# Recognizing a strand and an acidic helix: a nanobody against a DUF1902 protein

Nonpolar side chains lay close to carboxylates at this site on a DUF1902 domain-containing protein from Bosea sp. A binder had to cover the former, accommodate the latter and satisfy the backbone of a neighboring strand.

Target sequence: MDSKLALRVFVSHDAANSVWFVVESDIPGLNVEAPSLDALVEAVTDLAPDLIGDNMRDRDRASSEIAISIRHQLTVKPLQAA

Starting nanobody: QVQLQESGGGLVQAGGSLRLSCAVSGIVLSIEKFYWYRQAPGKQRELVAIIYIDGGLNYADSAKGRFTISRDNTKNTVYLQMDNLKPEDTAVYYCNADDGETEYWGQGTQVTVSS

Backbone model:
Amino acid sequence: MDSKLALRVFVSHDAANSVWFVVESDIPGLNVEAPSLDALVEAVTDLAPDLIGDNMRDRDRASSEIAISIRHQLTVKPLQAA
Amino acid sequence: QVQLQESGGGLVQAGGSLRLSCAVSGIVLSIEKFYWYRQAPGKQRELVAIIYIDGGLNYADSAKGRFTISRDNTKNTVYLQMDNLKPEDTAVYYCNADDGETEYWGQGTQVTVSS
């Protein structure tokens, strides 16, 4: 198994303005905003190869695929058990 | 064949605003995204903003929070609204379109921000 480097892209949803956006990422220069999560993912997929190559120096001699983890964290309140 | 023409540049004082326009003409069916770039004297051309045909946007770190890219489908025009301008925003601004195979460039519009 080859090792894959996983880069994280944290996203959030502003429901009031109907926009998904990148809050923080391991990829410098990635500041995507989009009207849907699908559009955000497409933009990240399109931009990441160039941004990684331009801004993250020195991928070793191993030319490996790089995994991108898009993460959106939700907070929920459980129903009262009793 | 796609042609791009920028307008809206000029001289503005720091803290001011400008709205750049990129008029798009020709056969545009295959265009997937539009870019704004800029090039200051003595520096390399840098990406400012991208708008995707499906509504996705990306901003360079230097533009985030101050610039807004948008598109008017009825006028075939892409805009760059630039607010809170600073002297370091002085550059020639270029519109660029990409159809996945060929890049199309406008001739640029000068933006000069005085202190």

Numbering runs sequentially along each chain, without an antibody scheme. All structures and binding effects came from computation rather than experiment.

At the start, the binder's CDR2 residues Ile50 and Tyr52 rested against the target helix, while residues 57 to 59 followed the target's strand and adjoining loop. Binder Lys33, in CDR1, formed a salt bridge with target Asp46. Each mutant was built from, and compared with, the best design so far, called the template. All edits were in the binder's CDR2.

## Tyr52Leu and Leu57Glu

The mutant carrying Tyr52Leu and Leu57Glu underperformed badly in silico, and no reliable complex emerged. Tyr52 had covered target Ala43, Asp46 and Leu47 and hydrogen-bonded to Asp46, which a leucine side chain cannot do. Leu57 had paired its backbone with that of target Glu33. Either edit could have been responsible.

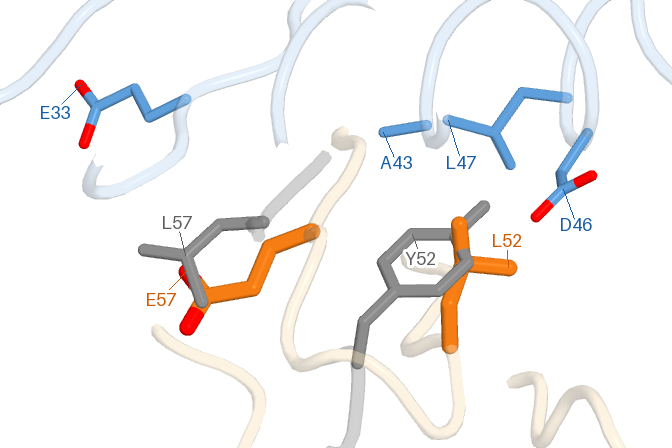
Tyr52Leu and Leu57Glu near target Glu33, Ala43, Asp46 and Leu47, with old side chains gray, new ones orange and target residues blue. These views use one predicted model apiece and draw its polar contacts as dashes; the text goes by what most predictions agree on, which may be fewer bonds.

## Asp54Ile and Leu57Phe

Asp54Ile with Leu57Phe brought a large predicted loss. Isoleucine removed a negative charge near target Glu42, while phenylalanine added bulk beside target Glu33. Without a dependable pose, their effects could not be separated.

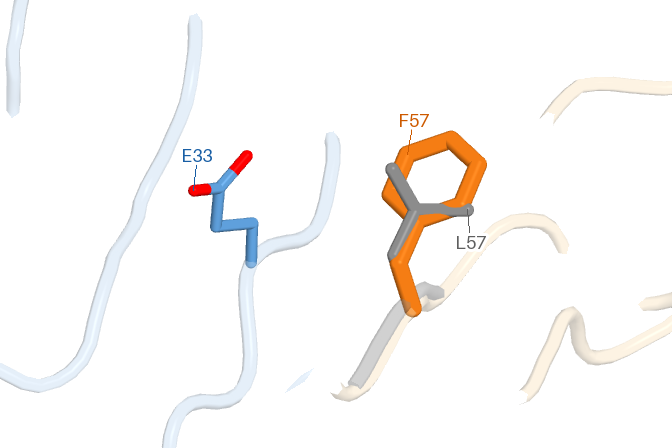
Leu57Phe beside target Glu33.

## Ile50Lys and Leu57Tyr

The calculation strongly disfavored Ile50Lys with Leu57Tyr and left the binding geometry uncertain. Ile50 had touched target Leu47, a nonpolar neighbor ill suited to a charge, but the simultaneous change at the strand obscured the cause.

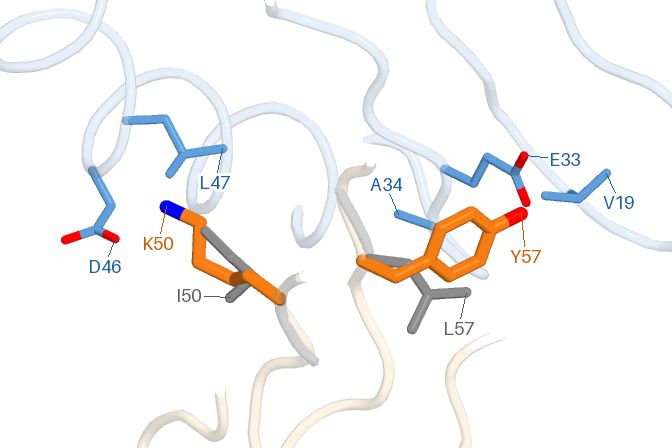
Ile50Lys and Leu57Tyr overlaid on the template's pose, near target Glu33, Asp46 and Leu47.

## Leu57Glu

Leu57Glu alone was predicted to bind much worse, with no credible placement on the target. Repulsion from target Glu33 may have contributed, although charge could not explain the losses in mutants with neutral rings here.

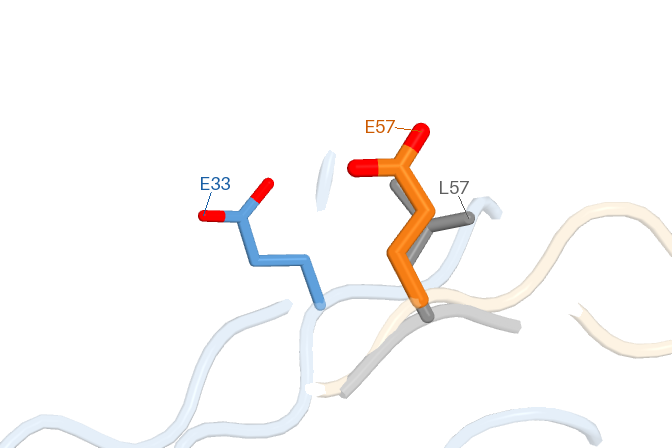
Leu57Glu overlaid on the template's pose, beside target Glu33.

## Tyr52Ile and Gly56Ala

With Tyr52Ile and Gly56Ala, the modelled interaction got stronger. Ile52 retained contact with target Ala43 but gave up Asp46 and Leu47. Gly56 had grazed target Glu33, Ala34 and Pro35, and alanine extended this light contact to Ala39 and Ala43. Binder Tyr59 also gained a backbone-to-backbone hydrogen bond with target Asn31. The loop may have settled better against the strand, though neither edit was isolated. This mutant became the template.

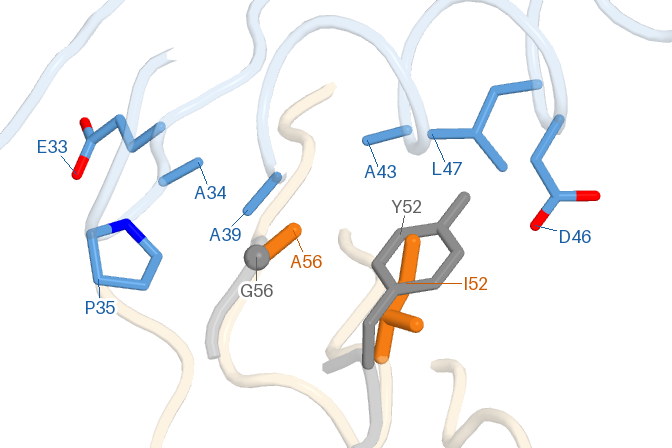
Tyr52Ile and Gly56Ala among target Ala34, Ala39, Ala43, Asp46 and Leu47.

## Asp54Gln and Tyr59Pro

A steep predicted loss followed Asp54Gln and Tyr59Pro, and the pose became unreliable. Glutamine neutralized the charge near target Glu42. Proline, lacking an amide hydrogen, may have disrupted the backbone bonding between binder residue 59 and target Asn31.

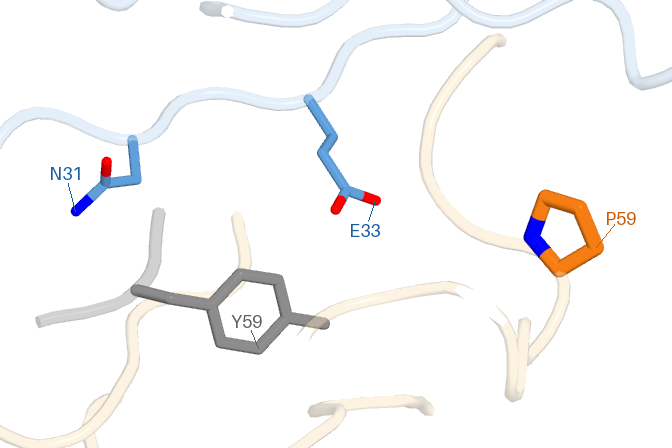
Tyr59Pro overlaid on the template's pose, near target Asn31 and Glu33.

## Ile52Met and Leu57Tyr

Ile52Met with Leu57Tyr fell far below the template in silico. Met52 reached target Leu47 as well as Ala43. Tyr57 kept the backbone bond to target Glu33 and added packing and further hydrogen bonding there. However, binder Tyr59 lost its backbone pairing with target Asn31 and its contact with Glu33, suggesting that local gains came at a neighbor's expense.

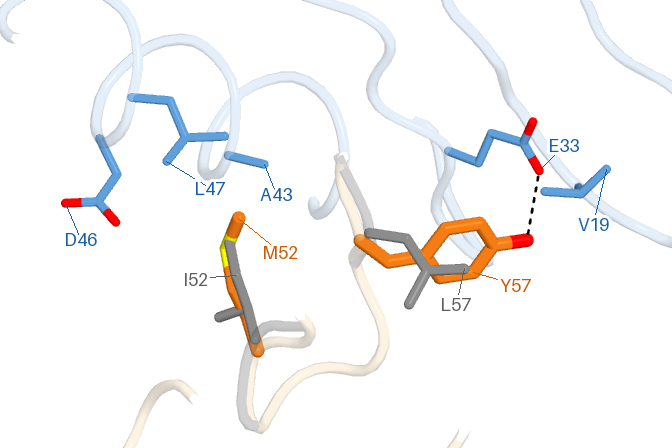
Ile52Met and Leu57Tyr near target Glu33, Ala43 and Leu47.

## Ile52Val and Asp54Gly

The mutant combining Ile52Val and Asp54Gly was predicted to bind worse. Val52 touched target Leu47 instead of Ala43, and binder Lys33 also met Leu47. Gly54 shed the charge near target Glu42 but made no lasting contact. Reduced coverage of the helix or a looser loop may have outweighed that relief.

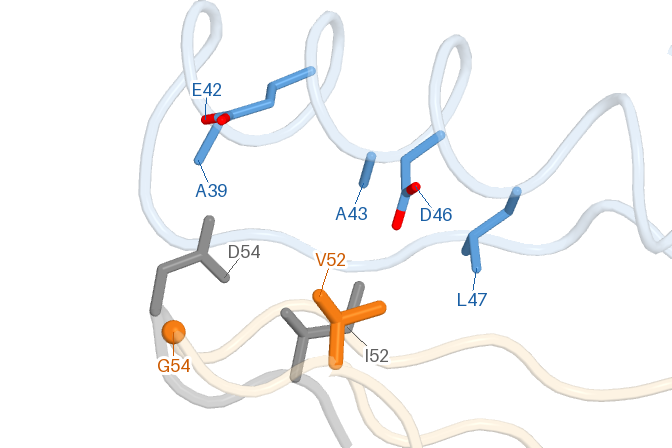
Ile52Val and Asp54Gly near target Glu42, Ala43 and Leu47.

## Leu57Tyr

On its own, Leu57Tyr was heavily disfavored by the calculation and gave no trustworthy pose. Leucine's bond to target Glu33 had used only the backbone, yet its side chain evidently mattered, perhaps by helping to hold the strands in register.

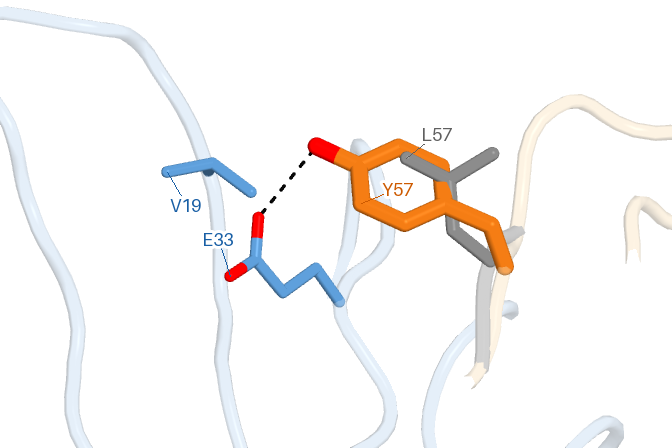
Leu57Tyr near target Val19 and Glu33.

## Ile50Val and Leu57Pro

The modelled interaction weakened sharply with Ile50Val and Leu57Pro, leaving no well-defined complex. Valine shortened the side chain facing target Leu47, and proline constrained the backbone that had paired with target Glu33. Both could have contributed.

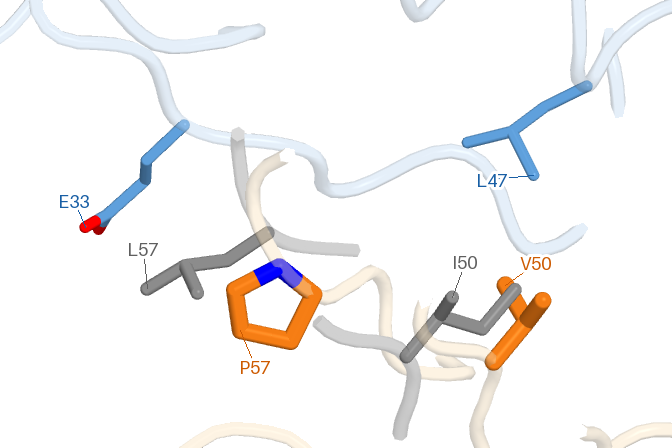
Ile50Val and Leu57Pro near target Leu47 and Glu33.

## Ile52Trp

Ile52Trp outperformed the template in silico. Where isoleucine had touched only target Ala43, tryptophan spanned Ala43, Asp46 and Leu47 and hydrogen-bonded to Asp46. An indole offers a broad nonpolar face and an NH donor, which plausibly suited this mixed surface. Although binder Tyr59 lost its backbone pairing with target Asn31, the edit was carried forward.

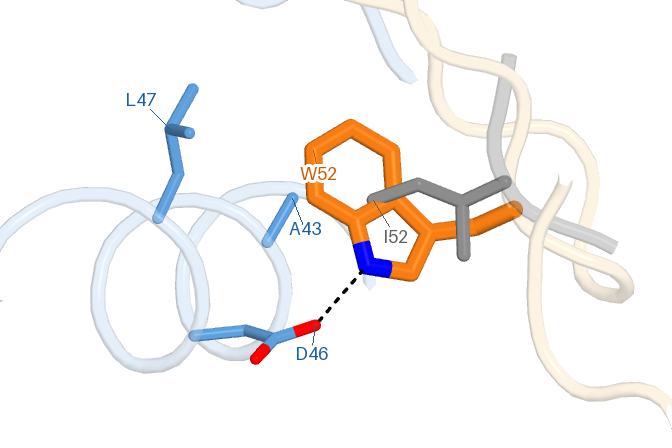
Ile52Trp against target Ala43, Asp46 and Leu47.

## Asp54Tyr and Asn58Phe

Together, Asp54Tyr and Asn58Phe yielded a predicted gain. Tyr54 replaced the like-charge encounter with packing against target Ala39 and Glu42 and a hydrogen bond to the Ala43 backbone. Phe58 gave up asparagine's hydrogen bonds to the backbone of target Gly29, Asn31 and Val32, but still lay against Val32 and Leu47.

Nearby, binder Leu57 gained packing with target Glu33, Tyr59 recovered its pairing with Asn31, and Ile50 lost contact with Leu47. Charge relief and nonpolar burial may both have helped, and both edits entered the template.

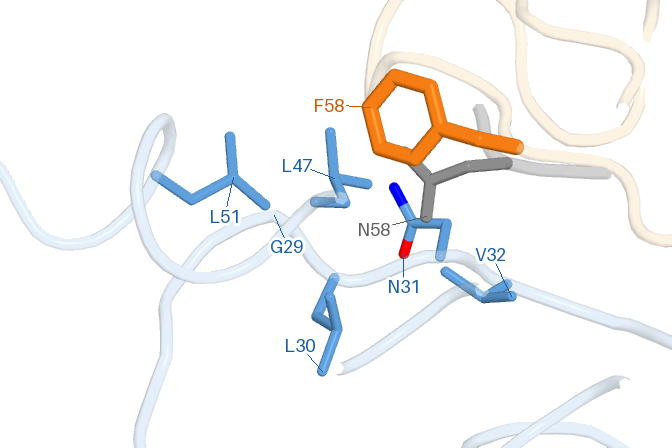
Asn58Phe among target Gly29, Asn31, Val32, Leu47 and Leu51.

## Trp52Val

Trp52Val caused a large predicted loss. Valine made no persistent target contact, forfeiting packing on Ala43 and Leu47 and the bond to Asp46. Binder Phe58 also slipped off target Val32, suggesting that the indole had supported the surrounding interface.

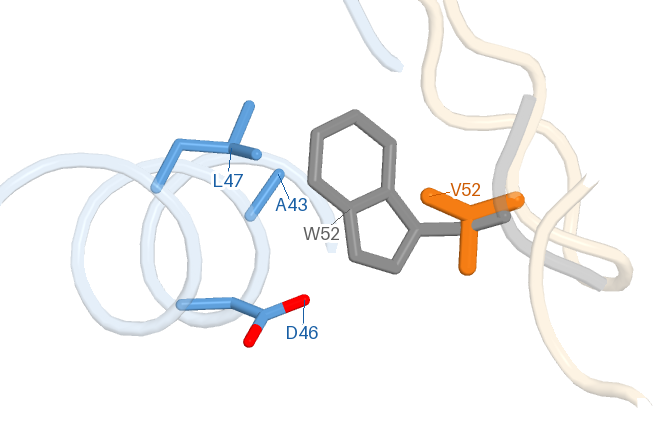
Trp52Val facing target Ala43, Asp46 and Leu47.

## Ala56Val and Tyr59His

The calculation disfavored Ala56Val with Tyr59His. Val56 touched target Ala39 in addition to Ala34, and His59 preserved the backbone bonds to target Asn31. However, binder Trp52 lost its bond to Asp46, and Tyr54 lost its contact with Glu42 and bond to Ala43. Valine may have nudged the loop off the helix, though histidine's part remained unresolved.

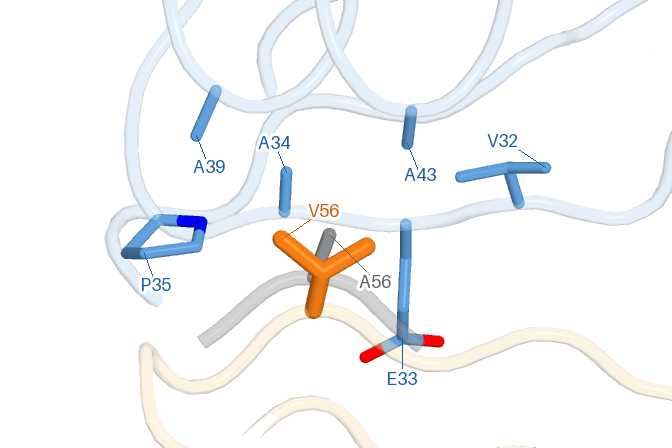
Ala56Val near target Ala34, Ala39 and Ala43.

## Gly55Trp

Gly55Trp left predicted binding essentially unchanged. Glycine had brushed target Glu33, Ala34 and Pro35, while tryptophan lay against Pro35. This contact apparently offered no net benefit, and Gly55 was retained.

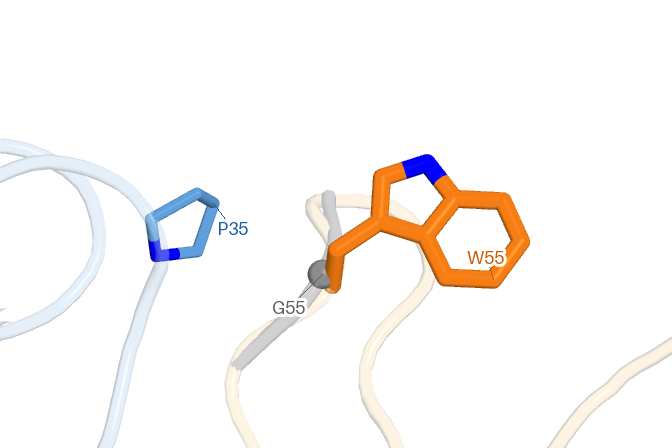
Gly55Trp beside target Pro35.

## Trp52Tyr and Ala56Leu

With Trp52Tyr and Ala56Leu, the mutant was predicted to bind far worse and had no dependable pose. Tyrosine had reached the target helix in the starting design, so crowding by leucine near target Ala34 was a plausible cause, but losing the indole could also have mattered.

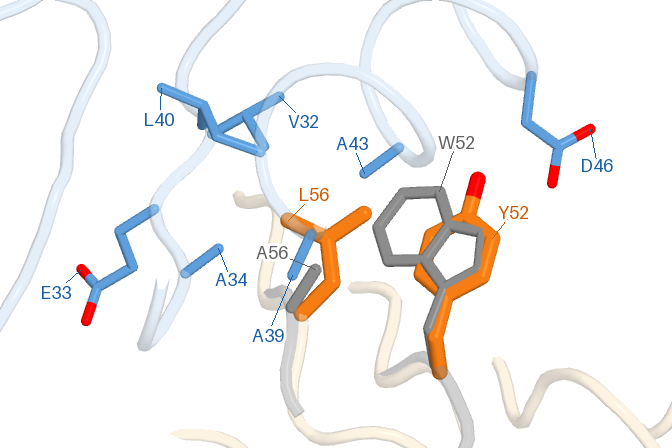
Trp52Tyr and Ala56Leu overlaid on the template's pose, near target Ala34, Ala39, Ala43 and Asp46.

## What the predictions favored

The best design differed from the start by Tyr52Trp, Asp54Tyr, Gly56Ala and Asn58Phe. It was predicted to bind far better, with a confidently modelled interface.

Final nanobody: QVQLQESGGGLVQAGGSLRLSCAVSGIVLSIEKFYWYRQAPGKQRELVAIIWIYGALFYADSAKGRFTISRDNTKNTVYLQMDNLKPEDTAVYYCNADDGETEYWGQGTQVTVSS

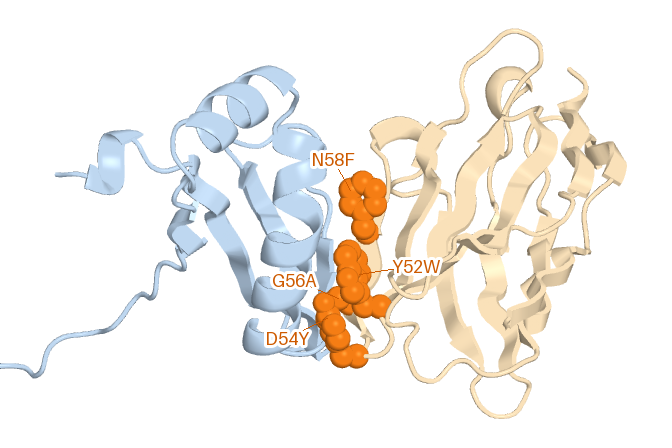
The final complex, with the target pale blue, the binder pale orange and side chains differing from the start as orange spheres.

Along the target helix, the predictions favored a broad ring with a hydrogen-bond donor at binder position 52, where tryptophan beat both isoleucine and valine in single edits. They also favored, as a pair, neutral Tyr54 beside target Glu42 and nonpolar Phe58 over target Val32 and Leu47. Binder Lys33 kept its salt bridge to target Asp46, though it was never varied.

Along the strand, they favored leucine at binder position 57 and a backbone at 59 able to bond with target Asn31, which framework Asp61 and Lys64 also contacted. Small Ala56 suited the space by target Ala34, while bulk at 55 added nothing. The changes to avoid were any tested replacement of Leu57, valine at 52 and, on evidence from paired edits only, proline at 59 or side chains larger than alanine at 56.